# Minibinder mutations against a cytidyltransferase-like protein

The target was the cytidyltransferase-like domain-containing protein from a Chloroflexota bacterium.

Target sequence: MTKYLKKIINDEYKFLYFDINSNLKDFYSSKNSDDEFFSDFLIFPGSFNPLHPGHLDLIKYGMQYSNKKPIFEISVSNVAKSNLTEIELSTRINQFNKKFPVLITNKSTFFEKAEIFVGSDFLIGGDTLVRLFDTQFYDDINNCSEIYDCLFNLKIKGTKFIVGGRKVDNKFIDVESILIPNNLQEMFIQIPRDVFESEFASNKIRNQKKSK

Starting binder sequence: MDREEVLNLGKLLLAVGAIENEEEREEIWKELREEFEEEGNLEAFRQIRIVALAFRFEAKLQGLTTKEEIKEFFERYEDYFFQTYERYRRRLE

The predicted pose of the binder on its target:
């Protein structure tokens, strides 16, 4: 683990791939991975500290709107730099044992991740979507036309974003909360609010029956 | 801001966005931003700027790059520009 973690941090490896049994299967650049294997992912990025049922529910909803293979992603940039970093990463990876495979990267933005995993879809929350298009964030850097160019390049390579809306300060934040140019609209797929809320209620009922 | 004010700013922002020199472009945007902030119109400036940037992206996809081409594109779609701004503003309120 320490050897592979150093190579990820130093950008010598683009990613690590852990299978459904939490076994490391690939620890190299995209050149050494099976492109068919990685080009067909629905990637759910997060810290998962800890993984909880809401994360599992969200990726299951996302799978209804993408025919690509679900996988979680953890960036080492989201893990505290400490003497226990290797142990913390192993602990987070093991949460997915017998549930889902896991990608490890040293990338902080979904644009950087999308350049590694060409043609993969991404599962994101409404709050992540708003941060991407926040006008205050882009007032002090290169304009929104640069972000639209980056998105267009991802679109022509087959990337889509599956958006799970969420309520923030009594407002529902989703795809309609931002300005998306017409040529980019089809790459954003909104999980309908009615479907999301209905399935959440069903899970509450099932959980209550189990606890009885 | 009324329709005429929105369209005048949108046209200006599209023209500034077509300037190739990045430092010149950013300086002009900063000056415009400061002017509208002093007038109490900073939020409208930000919203109109984002709509203008989306329009410039669409014009670029059609191969329209000169100031004259972008001006003609904007004039052809003025109603759509204003409707887009109004829809965007309402979503943010």
């Amino acid at each position: 683990m320490t050897k592979y973690l150093k190579k990820i941090i130093n950008d010598e490896y683009k990613f690590l791939y852990f299978d459904i049994n939490s076994n490391l299967k690939d620890f190299y650049s995209s050149k050494n991975s099976d492109d068919e294997f990685f080009s067909d992912f629905l990637i759910f990025p997060g810290s998962f500290n800890p993984l909880h049922p809401g994360h599992l529910d969200l990726i299951k909803y996302g799978m209804q709107y993408s025919n690509k293979k679900p996988i979680f992603e953890i960036s080492v940039s989201n893990v505290a730099k400490s003497n226990l970093t290797e142990i913390e990463l192993s602990t987070r990876i093991n949460q997915f044992n017998k549930k889902f495979p896991v990608l490890i990267t040293n990338k902080s933005t979904f644009f950087e991740k999308a350049e590694i995993f060409v043609g993969s879809d991404f599962l994101i929350g409404g709050d992540t979507l708003v941060r991407l298009f926040d006008t205050q964030f882009y007032d002090d850097i290169n304009n929104c036309s640069e972000i639209y160019d980056c998105l267009f390049n991802l679109k022509i390579k087959g990337t889509k974003f599956i958006v799970g809306g969420r309520k923030v300060d009594n407002k529902f934040i989703d795809v309609e909360s931002i300005l998306i140019p017409n040529n980019l609209q089809e790459m954003f797929i909104q999980i309908p609010r009615d479907v999301f809320e209905s399935e959440f209620a069903s899970n509450k009922i099932r959980n209550q029956k189990k606890s009885k | 801001m009324d329709r005429e004010e929105v369209l005048n700013l949108g046209k200006l922002l599209l023209a500034v966005g077509a300037i190739e020199n990045e430092e010149e472009r950013e300086e002009i945007w900063k000056e415009l931003r400061e002017e509208f902030e002093e007038e109490g119109n900073l939020e409208a400036f930000r919203q109109i700027r984002i709509v203008a940037l989306a329009f410039r992206f669409e014009a670029k996809l059609q191969g329209l790059t000169t100031k004259e081409e972008i001006k003609e594109f904007f004039e052809r779609y003025e109603d759509y520009f204003f409707q887009t701004y109004e829809r965007y503003r309402r979503r943010l309120e």

All structures and binding effects here were computed rather than measured, and may be mistaken.

## Helices 3 and 4 and the target surface around Y148

Together, W29->A and F57->V greatly weakened predicted binding to the target. Binder W29 had no stable target contact, whereas F57, on helix 3, lay against target Y148, F152, P181 and L184. The mutant could not be placed reliably. Shrinking the side chain on this hydrophobic patch was the likelier cause, although neither mutation was tested alone.

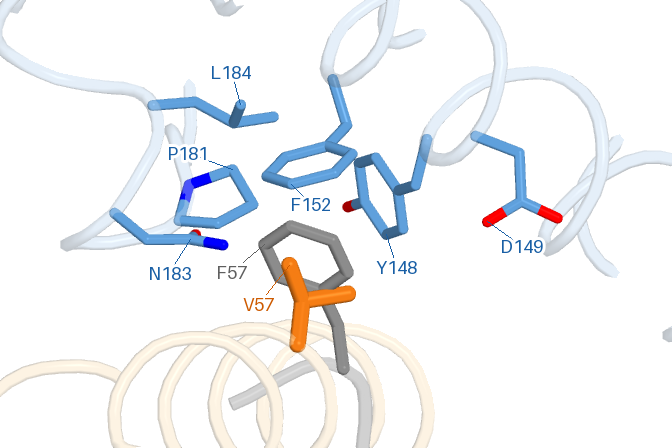
F57->V is shown near target Y148, F152, P181 and L184, with the old side chain gray, the new one orange and target residues blue. In every panel, a dashed line is a polar contact in that particular model; some don't hold up in repeat predictions, and the text doesn't count them.

In the starting binder, R46->N boosted predicted binding. On helix 3, arginine had rested against target Q136, while asparagine hydrogen-bonded to target T135, suggesting that a short polar group suited this spot. Binder R49 also gained contact with target T135. This mutant became the parent sequence.

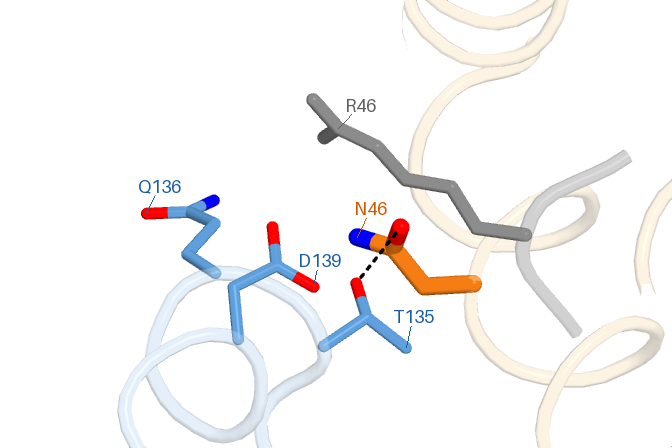
R46->N is shown with target T135, Q136 and D139.

F57->E with R91->F, when compared with the parent sequence, produced far looser predicted binding. Binder R91, on helix 4, had only grazed the target, and the mutant had no dependable pose. Putting a charge on the hydrophobic patch that F57 had covered was probably costly, though R91->F may have contributed.

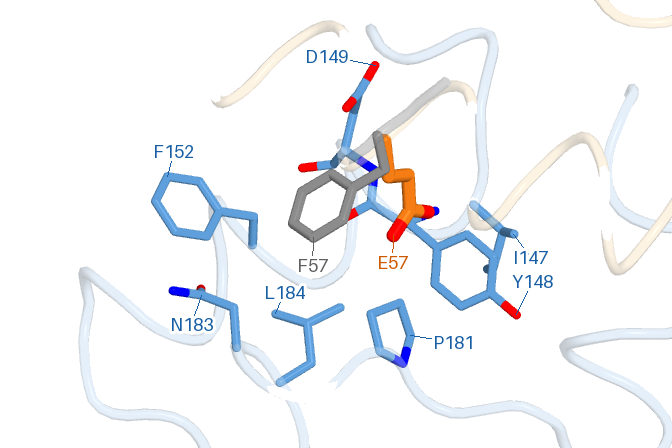
F57->E is overlaid on the earlier pose, beside target Y148, F152, P181 and L184.

Engineered into the parent sequence, L53->Q sharply loosened modelled binding. The helix 3 leucine had packed against target Y138 and Y148. The mutant adopted a different pose, with glutamine just brushing target N94, so in this background the original pose may have depended on that nonpolar packing.

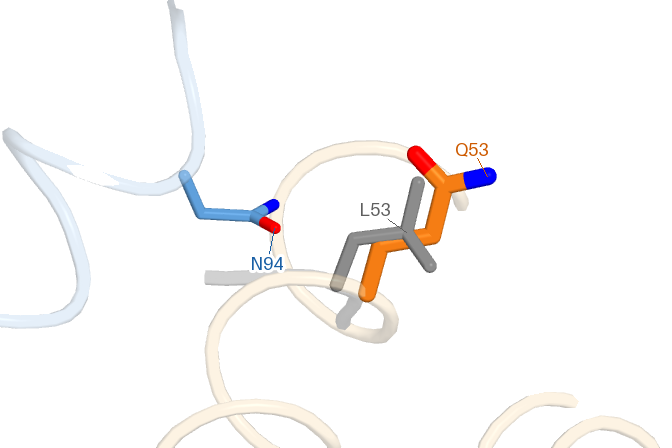
L53->Q is shown near target N94, with the old binder overlaid on the new pose.

Once Y88->R and R91->M were introduced on helix 4, the design became a much weaker binder in the prediction, with no reliable placement. Binder Y88 had covered target I178 and L179, which R91 scarcely reached. Arginine may have suited those hydrophobic residues poorly, but the mutations were not separated.

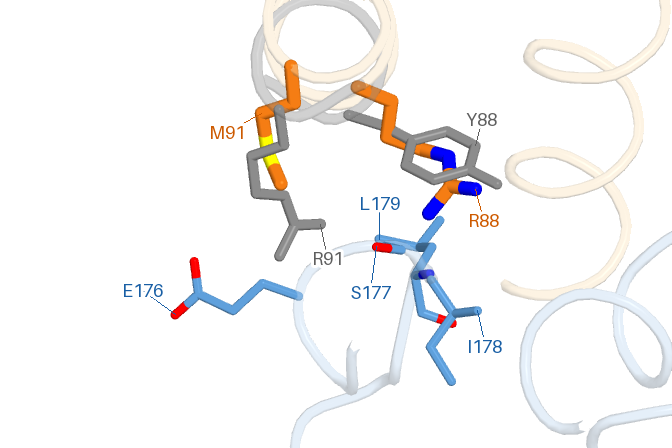
Y88->R and R91->M are overlaid on the earlier pose, beside target E176, I178 and L179.

The outcome of A54->Y with Y88->Q was a predicted gain in binding. On helix 3, alanine had touched only target Y148, while tyrosine also reached L179 and P181. Binder Q88 kept contact with target L179 and hydrogen-bonded to the backbone of target S177. Elsewhere, binder R33 gained a salt bridge to target D139. Broader hydrophobic coverage or the new polar contacts could explain the gain, and both mutations were carried forward.

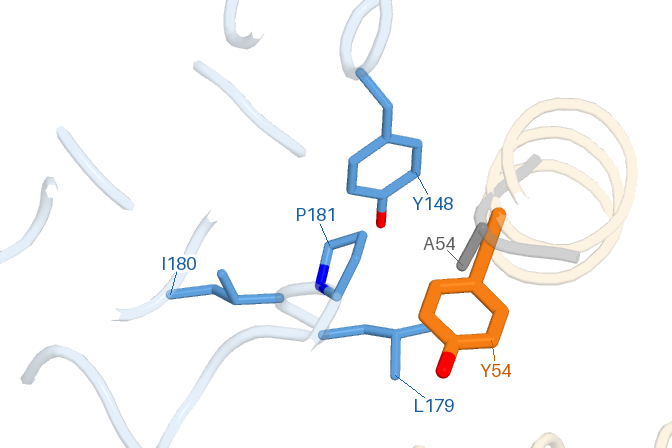
A54->Y is shown with target Y148, L179 and P181.

## Helices 2 and 3 and the target stretch from T135 to Y148

W29->Q with R33->Y, both on helix 2, weakened predicted binding. Binder position 29 shifted from target S145 to Y138, and position 33 traded its salt bridge with target D139 for packing against F137. Binder N46 also lost its hydrogen bond to target T135. The new packing apparently did not repay the lost polar contacts.

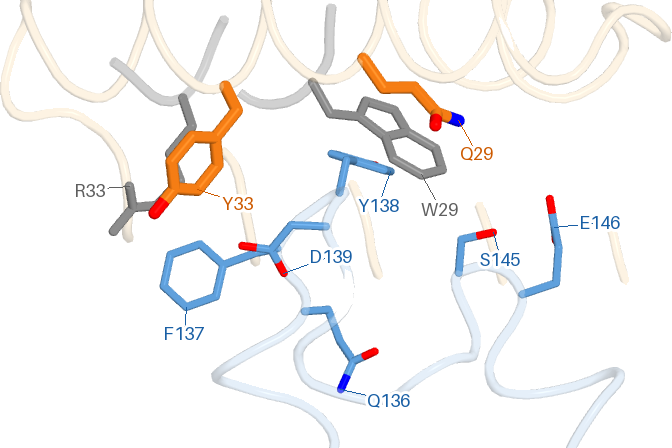
R33->Y and W29->Q are shown with target F137, Y138, D139 and S145.

In this binder, N46->S with E93->K did not appreciably alter predicted binding, and neither was kept. Serine, also short and polar, maintained hydrogen bonding to target T135. The binder's terminal residue 93 bonded to target K171 through its own backbone, which may explain why reversing its charge was tolerated.

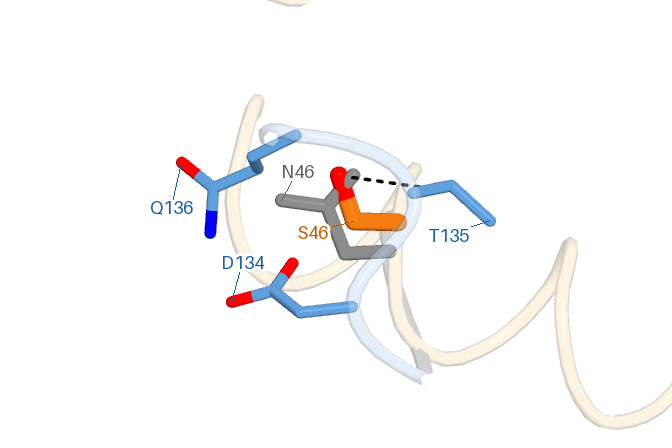
N46->S is shown with target D134, T135 and Q136.

E26->R with L53->Q, compared with the parent sequence, produced tighter predicted binding, and both were kept. On helix 2, glutamate had hardly reached target S145, whereas arginine lay against the acidic target D139. Binder Q53 retained the leucine's packing against target E146 and Y148 and added hydrogen bonds to the backbone of target S145 and I147. Since L53->Q alone had been damaging earlier, its effect seemingly depended on context, perhaps R26 or the neighboring binder Y54.

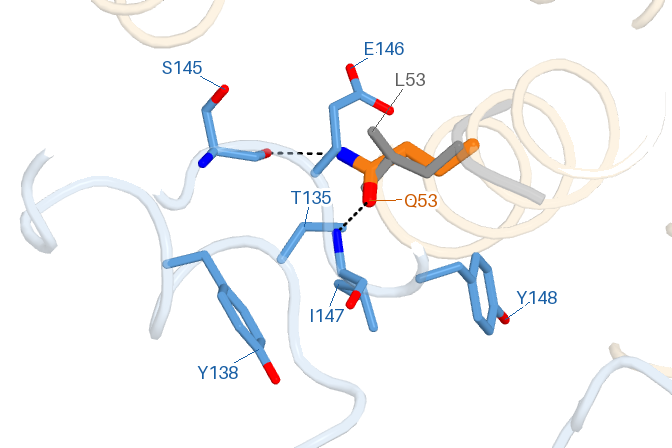
L53->Q is shown with target S145, E146, I147 and Y148.

Engineered into the parent sequence, Y54->Q and R91->Y greatly loosened computed binding. Binder Q54 still touched target Y148 and P181 but no longer L179, while Y91 settled against target S177. Losing the aromatic ring from this hydrophobic surface was a plausible cause, though it was not isolated.

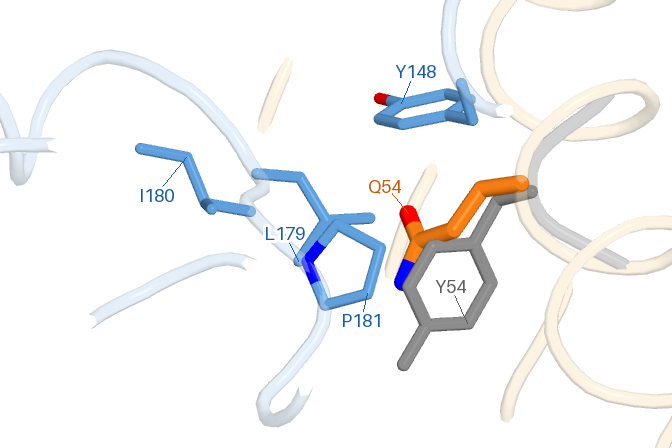
Y54->Q is shown with target Y148, L179 and P181.

Once W29->Y and I50->L were introduced, the design was predicted to be a tighter binder and became the parent sequence. Binder Y29 kept the contact with target S145 and added packing and a hydrogen bond to target E146. On helix 3, L50 touched target Y148 as well as T135, the isoleucine's partner. Binder E22 also gained hydrogen bonds to the backbone of target C144 and S145, suggesting a closer fit along this loop.

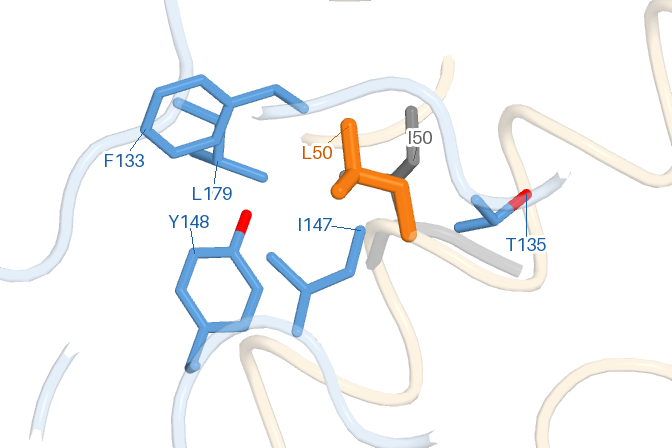
I50->L is shown with target F133, T135, Y148 and L179.

## The interface edges and the target's acidic loop

The outcome of E93->Q was no real change in predicted binding, and the parent sequence stayed. The binder's backbone hydrogen bond to target K171 faded to a glancing contact, which suggested that the terminus contributed little.

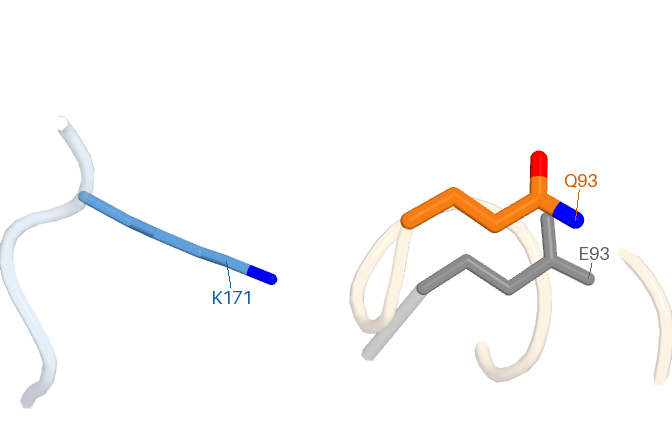
E93->Q is shown with target K171.

R26->E with Y29->W, restoring both starting residues, weakened predicted binding. Binder R26 had hydrogen-bonded to target N142 and the D139 backbone, and binder Y29 to target E146. Their replacements only skimmed the loop, and binder E22 lost its bonds to the target backbone. Glutamate was plausibly a poor match for this acidic region, although losing the tyrosine hydroxyl may have mattered as much.

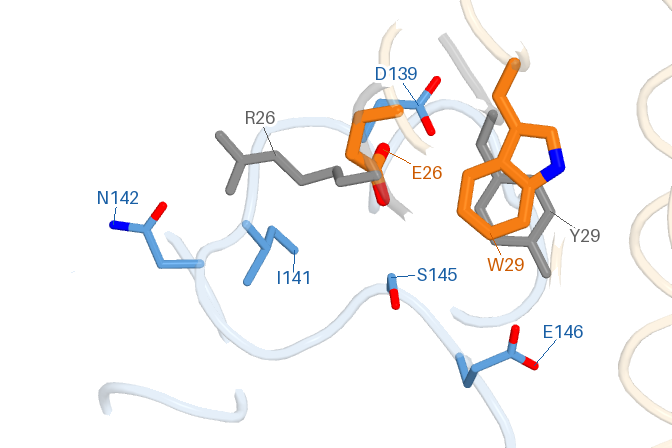
R26->E and Y29->W are shown with target D139, N142, S145 and E146.

In this binder, E34->K with L61->E left modelled binding about the same, and neither was retained. Position 34, on helix 2, made no lasting target contact with either side chain. On helix 3, E61 touched target N183 as leucine had, adding a hydrogen bond with no evident benefit.

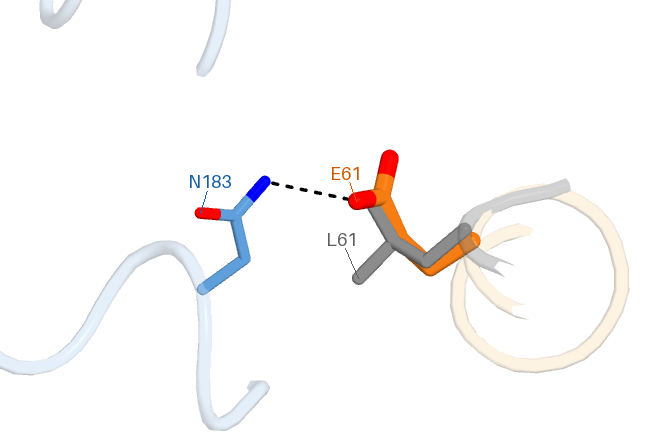
L61->E is shown with target N183.

G17->S with R26->Q produced predicted binding roughly equivalent to that of the parent sequence, which was retained. On helix 1, serine hydrogen-bonded to target E146, which glycine had scarcely contacted. Binder Q26 kept only the packing against target S145, and binder K30 lost its salt bridge to target D140. Gains and losses may have cancelled.

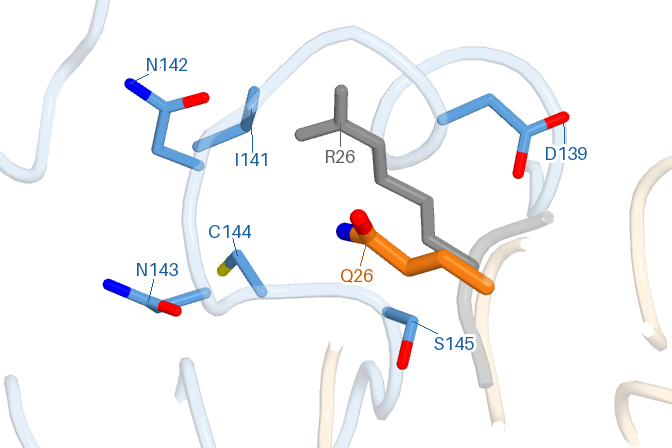
R26->Q is shown with target D139, N142 and S145.

## The site between target T135 and Y148

Engineered into the parent sequence, L50->F greatly loosened predicted binding. Leucine had sat against target T135 and Y148, whereas phenylalanine contacted target F133, Y148 and L179. Binder T84 and Q88 lost contact with target L179, and binder R26 lost its bond to the target D139 backbone. The bulkier ring probably disturbed the seating of the neighboring helices.

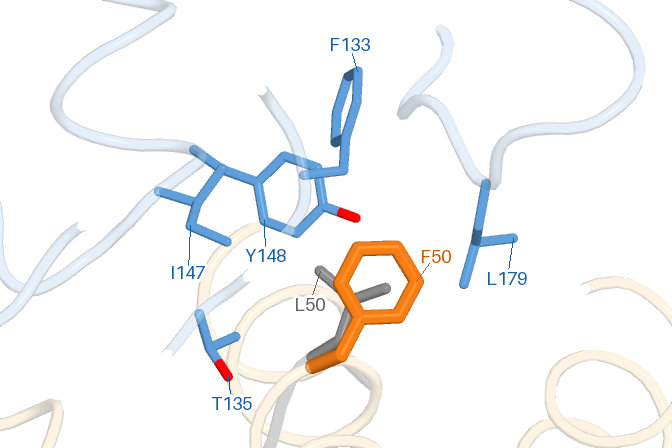
L50->F is shown with target F133, T135, Y148 and L179.

## The whole interface

The best design carried E26->R, W29->Y, R46->N, I50->L, L53->Q, A54->Y and Y88->Q. It was predicted to bind far better than the starting binder, with a confidently modelled interface.

Final binder sequence: MDREEVLNLGKLLLAVGAIENEEERREIYKELREEFEEEGNLEAFNQIRLVAQYFRFEAKLQGLTTKEEIKEFFERYEDYFFQTYERQRRRLE

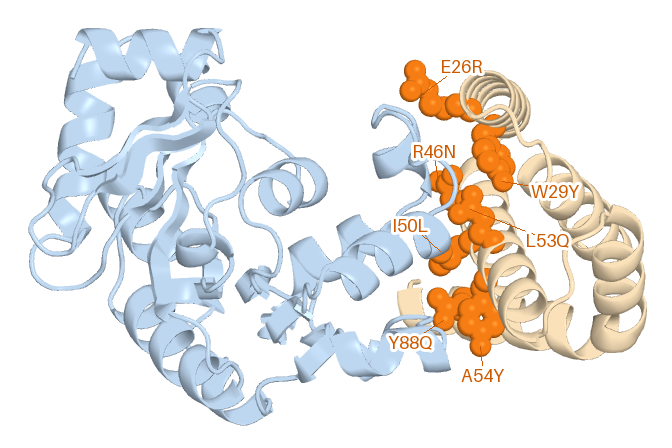
The final complex is shown with the target pale blue, the binder pale orange and side chains that differ from the start as orange spheres.

The predictions favored aromatic residues at binder positions 54 and 57, covering the hydrophobic patch of target Y148, F152, L179, P181 and L184, with a medium aliphatic residue at position 50. Around this core they favored hydrogen-bonding side chains on the binder: asparagine or serine at 46, tyrosine at 29, and glutamine at 53 and 88. Those at 29, 53 and 88 were favored only alongside other mutations. Basic binder residues, including R26, R33, R49, R56 and K60, complemented target D139, E146 and D149, while binder positions 34, 61 and 93 tolerated the changes tried.

The predictions disfavored phenylalanine at binder position 50, and glutamine at 53 without the accompanying changes. On the less direct evidence of paired mutations, they also disfavored removing the ring at 54 or 57, placing arginine at 88, and giving up helix 2's salt bridge or hydrogen bonds to the target's acidic stretch without compensating contacts.